Replacements in an antibody Fv against a nuclear transport factor 2 family protein

The target is a nuclear transport factor 2 family protein from Alphaproteobacteria.

Target sequence: MSESKDAVLRFYEAAASGDPDALAATVHEDFRAEAPPMLPWGGVTEGRDAVIARILPQLAANLNLETLKIASIYGEGEKVFVTLTAETLRGEPVMLGEDWTLRDGKPAAVRVYWFDPRPITDALAD

Starting Fv, with heavy chain (HC) and light chain (LC) each numbered sequentially: VH: QVQLQQSGAELVRPGTSVKISCKASGYDFRSGRMGWVKQRPGHGLEWIGDIFLFINYINYNEKFKGKATLTADTSSSTAYMQLSSLTSEDSAVYFCATTIGGVMYWGQGTTLTVSS VL: DIQMTQSSSSFSVSLGDRTTITCKASEDIDNRLAWFQQKPGNAPRLLISGASTLATGVPSRFSGSGSGKDYTLSITSLQTEDVATYYCQQYKSMLLTFGGGTKLEIK

Co-folded model of the target and the binder:
Amino acid sequence: MSESKDAVLRFYEAAASGDPDALAATVHEDFRAEAPPMLPWGGVTEGRDAVIARILPQLAANLNLETLKIASIYGEGEKVFVTLTAETLRGEPVMLGEDWTLRDGKPAAVRVYWFDPRPITDALAD
Amino acid sequence: QVQLQQSGAELVRPGTSVKISCKASGYDFRSGRMGWVKQRPGHGLEWIGDIFLFINYINYNEKFKGKATLTADTSSSTAYMQLSSLTSEDSAVYFCATTIGGVMYWGQGTTLTVSS
Amino acid sequence: DIQMTQSSSSFSVSLGDRTTITCKASEDIDNRLAWFQQKPGNAPRLLISGASTLATGVPSRFSGSGSGKDYTLSITSLQTEDVATYYCQQYKSMLLTFGGGTKLEIK
């Protein structure tokens, strides 16, 4: 079994719990996240607490999290790739890829790819 | 008060399928992970799999892939396990279980008897 | 797969005595271990999580210890209501596995 996949799944489990201390415990303190620059939360966010404070509220404000689904998850060594599907608050489908890097079995970084960011960027133009 | 209420005992013939339900109450169903456990005399407890409702991800024990199918209906706060191609080896008590705030809650169990 | 081994399948203990139940993992599970008590006809009951954290409502005569691969459930001042089967479970892996169980009887 790939222990690397479990590390990422535990991040999502902690996120679902609504317990911010549990969530913080799933990643390294220097955790960094990178998102497509055209998104409101785009670019690089350095540090676990900054990622939690800046990125997660933006996702909740733009996506219908009840529709969130892991389509696939692959893991080997200290790399995990996740594909996710969801809908925007207007019901428009989106697909995301997440490139997770672990350090000592614990997430240290994630880079997020959007198949098509226009459901988000078009809503901003309105 | 978190409660898990399972469907009643089943007596079925080999080769058929059965669907066991687990109705949850007293917590936000979508925030949880619902697991299923098989218990036979002499075999202890075996984890079958779980459905991680927040991300709609199902994690199966490899031994039960093809045997068990886990689903959930968030509108009714009900999880389901379907067991297919039943044999006498599937005769067991099946439990659903979830963890909320570090506390584990179990259903009362559903006895399945497959009569050959 | 992480295998969990409970070396004793059953044993008898006198009321008021101390007893220990052991559980060995096939690999280091970093204290991600739970202990359950199950009485006939009932669902399992969580006693301990995180190897040593007592669950709400569990009497203080129960305690857990250990690290790495080797874990122990201790029961002091054994009571009649402690007659049950005890299971360990690892949750370091999302592929959850249980020990085979240890049945505790009062002689």
């Amino acid at each position: 079994m790939s222990e690397s996949k479990d590390a990422v799944l535990r991040f999502y489990e902690a996120a679902a719990s609504g317990d911010p201390d549990a969530l913080a415990a799933t990643v390294h303190e220097d955790f960094r996240a990178e998102a497509p620059p055209m998104l409101p939360w785009g670019g690089v966010t350095e540090g676990r607490d900054a990622v939690i404070a800046r990125i997660l509220p933006q996702l909740a404000a733009n996506l219908n999290l009840e529709t969130l689904k892991i389509a696939s998850i692959y893991g080997e060594g200290e790399k995990v790739f996740v594909t996710l599907t969801a809908e925007t608050l207007r019901g428009e489908p989106v697909m995301l890829g997440e490139d997770w890097t672990l350090r000592d079995g614990k997430p240290a970084a994630v880079r997020v790819y959007w198949f098509d960011p226009r459901p988000i960027t078009d809503a901003l133009a309105d | 008060q978190v409660q898990l209420q399972q469907s009643g005992a089943e007596l079925v013939r080999p080769g058929t399928s059965v669907k066991i339900s687990c109705k949850a109450s007293g917590y936000d169903f979508r925030s949880g992970r619902m697991g299923w456990v098989k218990q036979r005399p002499g075999h202890g407890l075996e984890w079958i799999g779980d459905i991680f409702l927040f991300i709609n991800y199902i994690n199966y024990n490899e031994k039960f892939k093809g045997k068990a199918t886990l689903t959930a209906d968030t509108s009714s706060s009900t999880a389901y396990m379907q067991l297919s191609s039943l044999t006498s080896e599937d005769s067991a008590v099946y439990f659903c279980a979830t963890t909320i705030g570090g506390v584990m809650y179990w259903g009362q169990g559903t006895t399945l008897t497959v009569s050959s | 797969d992480i295998q969990m081994t409970q070396s004793s399948s059953s044993f008898s203990v006198s009321l008021g005595d101390r007893t220990t139940i052991t559980c060995k993992a096939s690999e280091d599970i970093d204290n991600r271990l739970a202990w359950f008590q199950q009485k006939p006809g009932n669902a399992p009951r969580l006693l301990i999580s995180g190897a040593s954290t007592l669950a709400t409502g569990v009497p203080s005569r129960f305690s857990g210890s250990g690290s790495g691969k080797d874990y122990t459930l201790s029961i002091t001042s054994l009571q009649t209501e402690d007659v049950a089967t005890y299971y360990c479970q690892q949750y370091k892996s999302m592929l959850l596995t249980f020990g085979g169980g240890t049945k505790l009887e009062i002689k």

All structures and outcomes here come from computation, not from measurement.

What happens when HC Y57H and LC Y91F are made together? The candidate comes out far behind its parent, the starting design, in the prediction. HC Tyr57, in CDR-H2, lies against the target's hydrophobic Leu9, Ile70 and Ile73, while LC Tyr91, in CDR-L3, hydrogen-bonds through its backbone to target Arg10. The candidate cannot be placed reliably on the target. Phenylalanine could still make a backbone bond, so the smaller, more polar histidine is the likelier cause, but neither replacement is tested alone. Both are dropped.

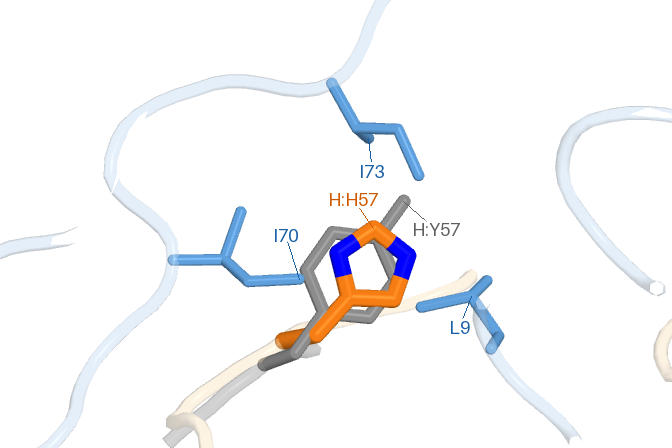
HC Y57H is shown beside target Leu9, Ile70 and Ile73, with the old side chain in gray, the new one in orange and target residues in blue. Here and below, any dashes link polar atoms that lie close in one sampled model; the text counts only contacts that most of the models share.

How does HC F52W fare? It underperforms badly in silico and is set aside. HC Phe52, in CDR-H2, rests on a target helix at Tyr12, Glu13 and Ala16. With tryptophan there, no dependable binding arrangement emerges. Both side chains are aromatic, so the trouble may be a double ring too bulky for the space.

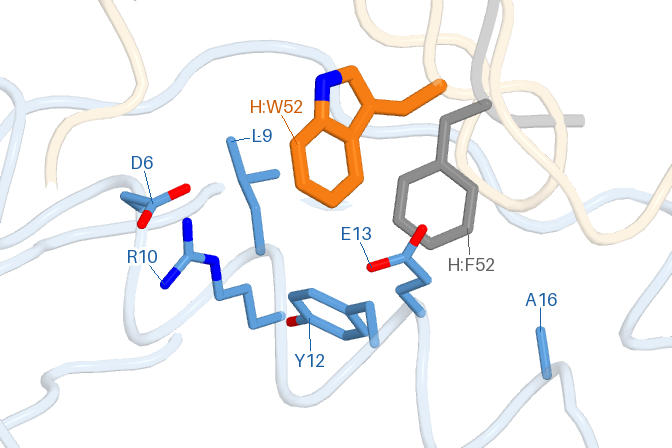
HC F52W is shown with target Asp6, Leu9, Arg10, Tyr12, Glu13 and Ala16.

What does HC I55N do? It is predicted to be strongly deleterious, and the parent stays. HC Ile55, also in CDR-H2, nestles against target Tyr12, Leu68 and Ile70 and shares a main-chain hydrogen bond with Ile70, a strand residue. The asparagine candidate's position on the target is uncertain. Asparagine is of broadly similar size, but its amide would probably give up water without finding good partners among these hydrophobic side chains.

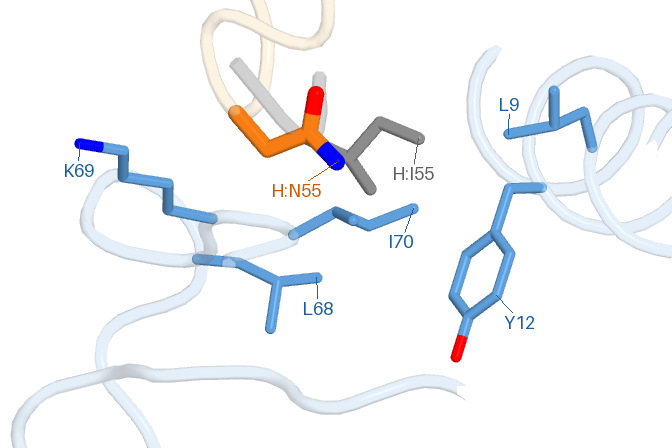
HC I55N is overlaid on the parent's pose, beside target Leu9, Tyr12, Leu68, Lys69 and Ile70.

What comes of LC M94F? This candidate outperforms the parent in silico and takes its place. LC Met94, in CDR-L3, touches target Asp6, Leu9 and Arg10, and its backbone hydrogen-bonds to Asp6. Phenylalanine keeps that bond and the packing against Leu9 and Arg10, though not against Asp6. No added contact explains the gain, but a rigid ring may settle on this helix at less cost than a flexible methionine.

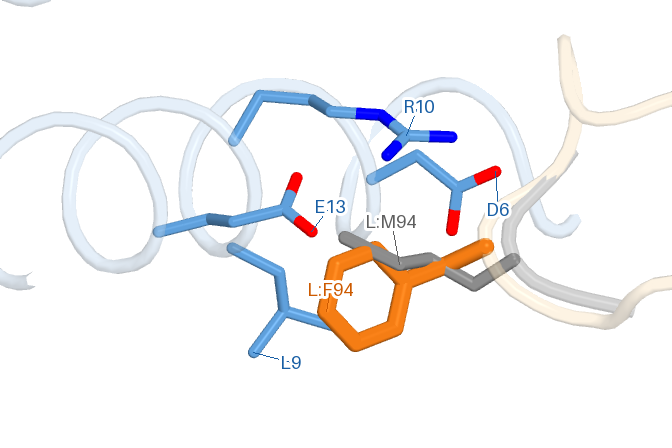
LC M94F is shown with target Asp6, Leu9, Arg10 and Glu13.

How does HC F52V compare with the new parent? It comes out behind in the prediction and is not kept. Where HC Phe52 covers target Tyr12, Glu13 and Ala16, valine makes no consistent contact. It is hydrophobic but apparently too short to reach. Taken with the tryptophan result, this suggests a space sized for a single ring.

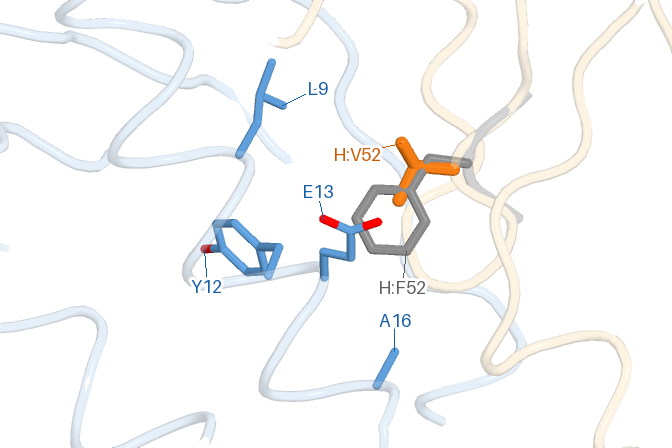
HC F52V appears next to target Leu9, Tyr12, Glu13 and Ala16.

What is the effect of HC R33I? The replacement is predicted to be highly deleterious and is discarded. HC Arg33, in CDR-H1, forms a salt bridge with target Glu13 while sitting near the positive charge of target Arg10. Isoleucine engages neither, and the Fv shifts on the target. HC Phe52 comes away from target Tyr12 and Glu13, and HC Arg30 loses its hydrogen bond to the backbone of target Leu65. The salt bridge seems to be worth much more than relief from any repulsion.

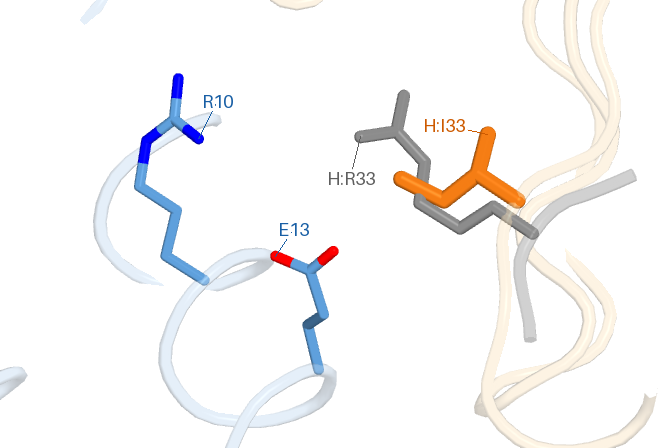
HC R33I is shown with target Arg10 and Glu13.

And HC R33Y, at the same position? It too falls far behind in the prediction, so arginine stays. The parent's salt bridge to target Glu13 is no longer possible, and the modelled complex is too uncertain to read contacts from. Tyrosine offers bulk and a hydroxyl, so the two replacements together point to a need for arginine's charge and reach.

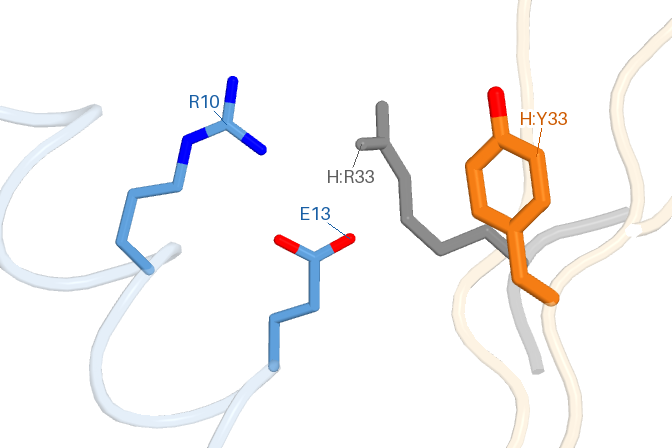
HC R33Y is overlaid on the parent's pose, near target Arg10 and Glu13.

Where does HC I55V leave the design? It is predicted to be beneficial and joins LC M94F in the parent. Valine keeps isoleucine's contacts with target Tyr12, Leu68 and Ile70, including the main-chain bond to Ile70. Elsewhere, LC Glu27 is no longer close to the similarly negative target Glu3. Unlike asparagine, valine preserves a branched hydrocarbon surface. Its smaller size may ease the fit, although the unchanged local contacts do not establish why it helps.

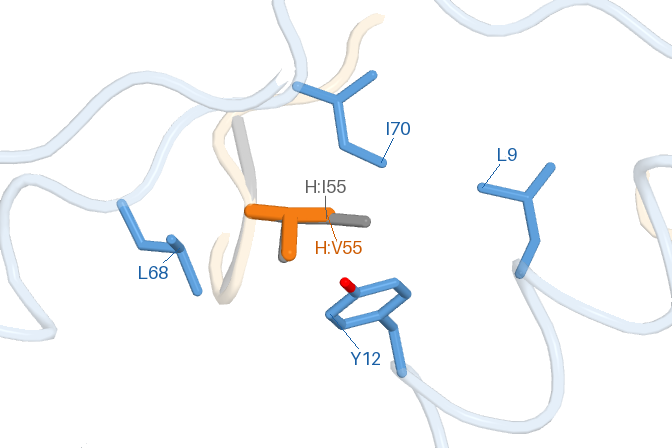
HC I55V is shown among target Leu9, Tyr12, Leu68 and Ile70.

What about pairing HC F52A with LC S93N? The pair underperforms by a wide margin in silico, and neither is carried forward. Alanine loses the hold of HC Phe52 on target Tyr12, Glu13 and Ala16. LC Ser93, in CDR-L3, hydrogen-bonds to target Asp6 and, through its backbone, to Arg10, whereas asparagine only grazes those residues and Glu3. LC Tyr91 also loses its bond to target Arg10, and LC Glu27 again approaches target Glu3. New packing by HC Ser31 and HC Phe54 evidently does not compensate. The earlier HC F52V makes the missing ring a plausible contributor, but the two effects cannot be separated.

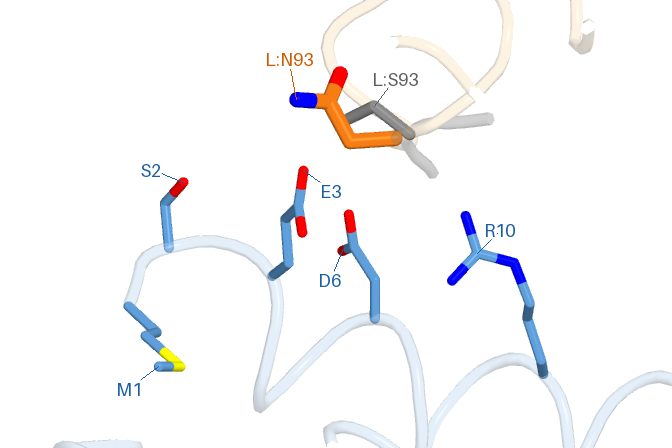
LC S93N is shown with target Met1, Ser2, Glu3, Asp6 and Arg10.

How does the design respond to HC R30L? The candidate comes out behind in the prediction, leaving the parent unchanged. HC Arg30, in CDR-H1, leans on target Glu66 and hydrogen-bonds to the backbone of target Leu65. Leucine retains the Glu66 contact, but its side chain cannot donate a hydrogen bond, which probably accounts for some of the loss. HC Phe54 also trades contact with target Ala15 for Leu68.

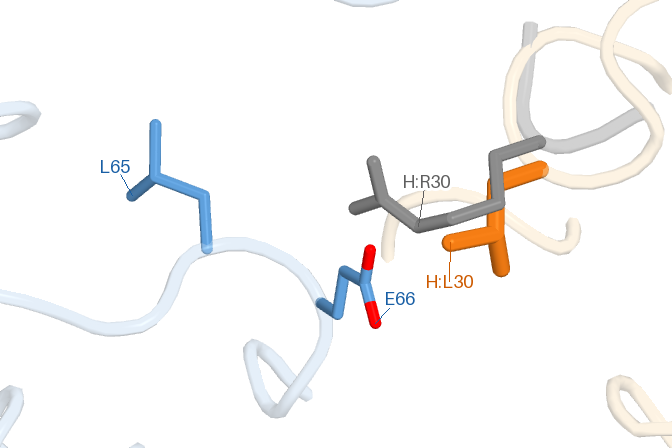
HC R30L appears beside target Leu65 and Glu66.

What follows from HC Y57W? It is predicted to be strongly deleterious, and tyrosine is retained. Tryptophan touches the same target residues, Leu9, Ile70 and Ile73, but the surroundings change. HC Phe52 leaves target Tyr12 and HC Arg30 loses its bond to target Leu65, while HC Ser31 and HC Phe54 pick up target Ala16 and Glu13, respectively. The larger ring may fit only by nudging the heavy-chain loops out of position.

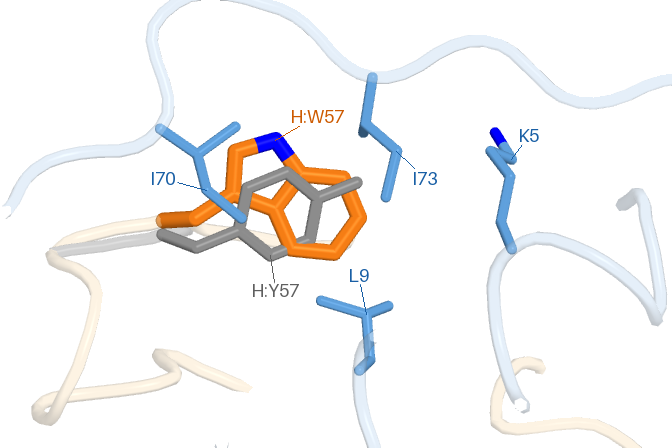
HC Y57W is shown with target Lys5, Leu9, Ile70 and Ile73.

What do HC T99I and HC G101K do together? The candidate comes out ahead in the prediction, and both replacements pass into the parent. These CDR-H3 positions have no persistent contact with the target before or after, so contacts do not explain the result. A change in the loop's shape, flexibility or charge is possible, and neither replacement can be credited alone.

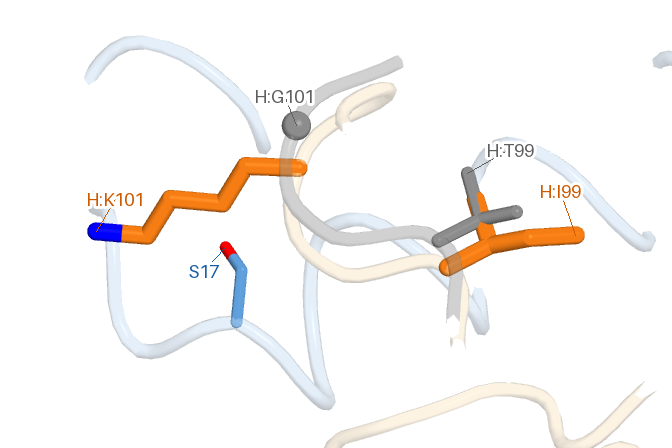
HC T99I and HC G101K are shown with target Ser17.

How does HC F54Y turn out? It underperforms heavily in silico and is dropped. HC Phe54, in CDR-H2, sits over target Ala15 and Ala16, whose small side chains suit a nonpolar ring. Tyrosine keeps Ala16 but exchanges Ala15 for Tyr12 and Glu13. New contacts appear, including a hydrogen bond from HC Asn56 to the backbone of target Leu68, but HC Arg33 loses its salt bridge and HC Phe52 loses target Tyr12. The added hydroxyl may force the ring to move and displace its neighbors.

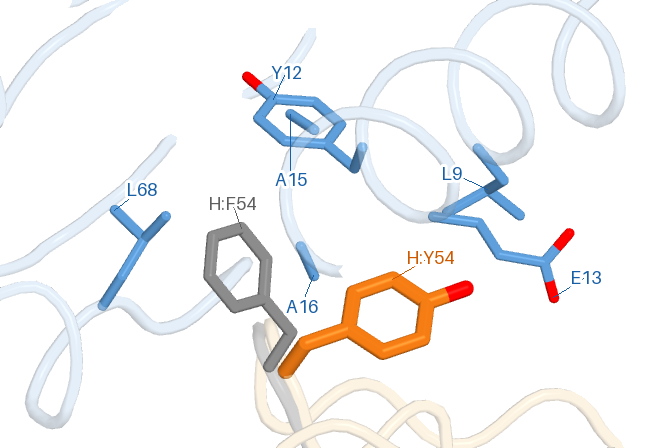
HC F54Y is shown among target Leu9, Tyr12, Glu13, Ala15, Ala16 and Leu68.

And if the replacement is HC F54H? This candidate also lands far behind in the prediction and is not adopted. Histidine likewise leaves target Ala15 to lie against Tyr12, Glu13 and Ala16, adding a hydrogen bond to the Tyr12 backbone. HC Phe52 gains target Leu9 but loses Tyr12 and Glu13. Both of the more polar rings thus seem to intrude on the surface that HC Phe52 normally covers.

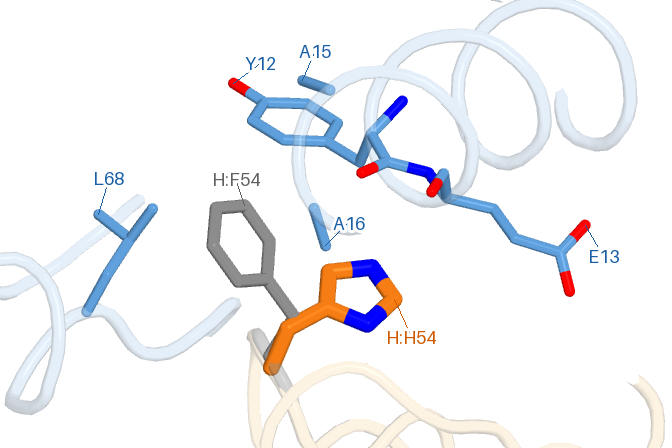
HC F54H is shown with target Tyr12, Glu13, Ala15, Ala16 and Leu68.

The best design overall carries LC M94F, HC I55V, HC T99I and HC G101K. It comes out far ahead of the starting Fv in the prediction, and its interface is modelled with confidence.

Its sequence: VH: QVQLQQSGAELVRPGTSVKISCKASGYDFRSGRMGWVKQRPGHGLEWIGDIFLFVNYINYNEKFKGKATLTADTSSSTAYMQLSSLTSEDSAVYFCATIIKGVMYWGQGTTLTVSS VL: DIQMTQSSSSFSVSLGDRTTITCKASEDIDNRLAWFQQKPGNAPRLLISGASTLATGVPSRFSGSGSGKDYTLSITSLQTEDVATYYCQQYKSFLLTFGGGTKLEIK

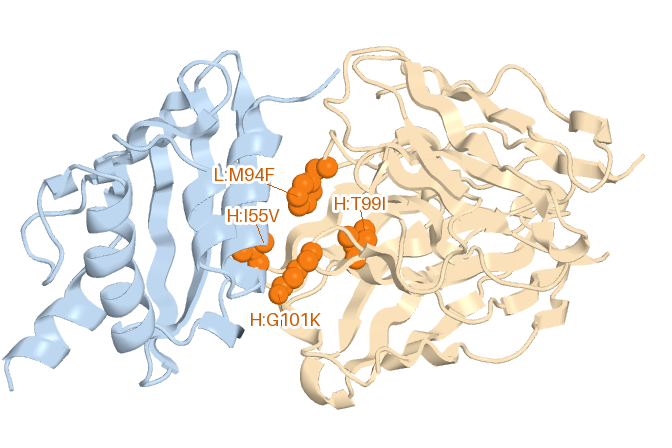
The whole final complex is shown with the target in pale blue, the binder in pale orange and the side chains that differ from the start as orange spheres.

What, then, does this target want from a binder? The predictions favor a closely fitted, largely hydrophobic CDR-H2. That means phenylalanines at HC 52 and HC 54 against the target helix from Tyr12 to Ala16, a small branched valine at HC 55 against target Tyr12, Leu68 and Ile70, and tyrosine at HC 57 over target Leu9, Ile70 and Ile73. In the final model, that tyrosine also hydrogen-bonds to target Lys5.

Around this core, they favor HC Arg33 paired with target Glu13, HC Arg30 bonded to the target backbone at Leu65 and Glu66, and LC Phe94 against target Leu9, Arg10 and Glu13, with the CDR-L3 backbone bonding to target Asp6 and Arg10. HC Ile99 and HC Lys101 are favored as a pair, for reasons that remain unclear. The predictions argue against tryptophan at HC 52 or HC 57, short side chains at HC 52, more polar ones at HC 54 or HC 55, and uncharged substitutes for either CDR-H1 arginine.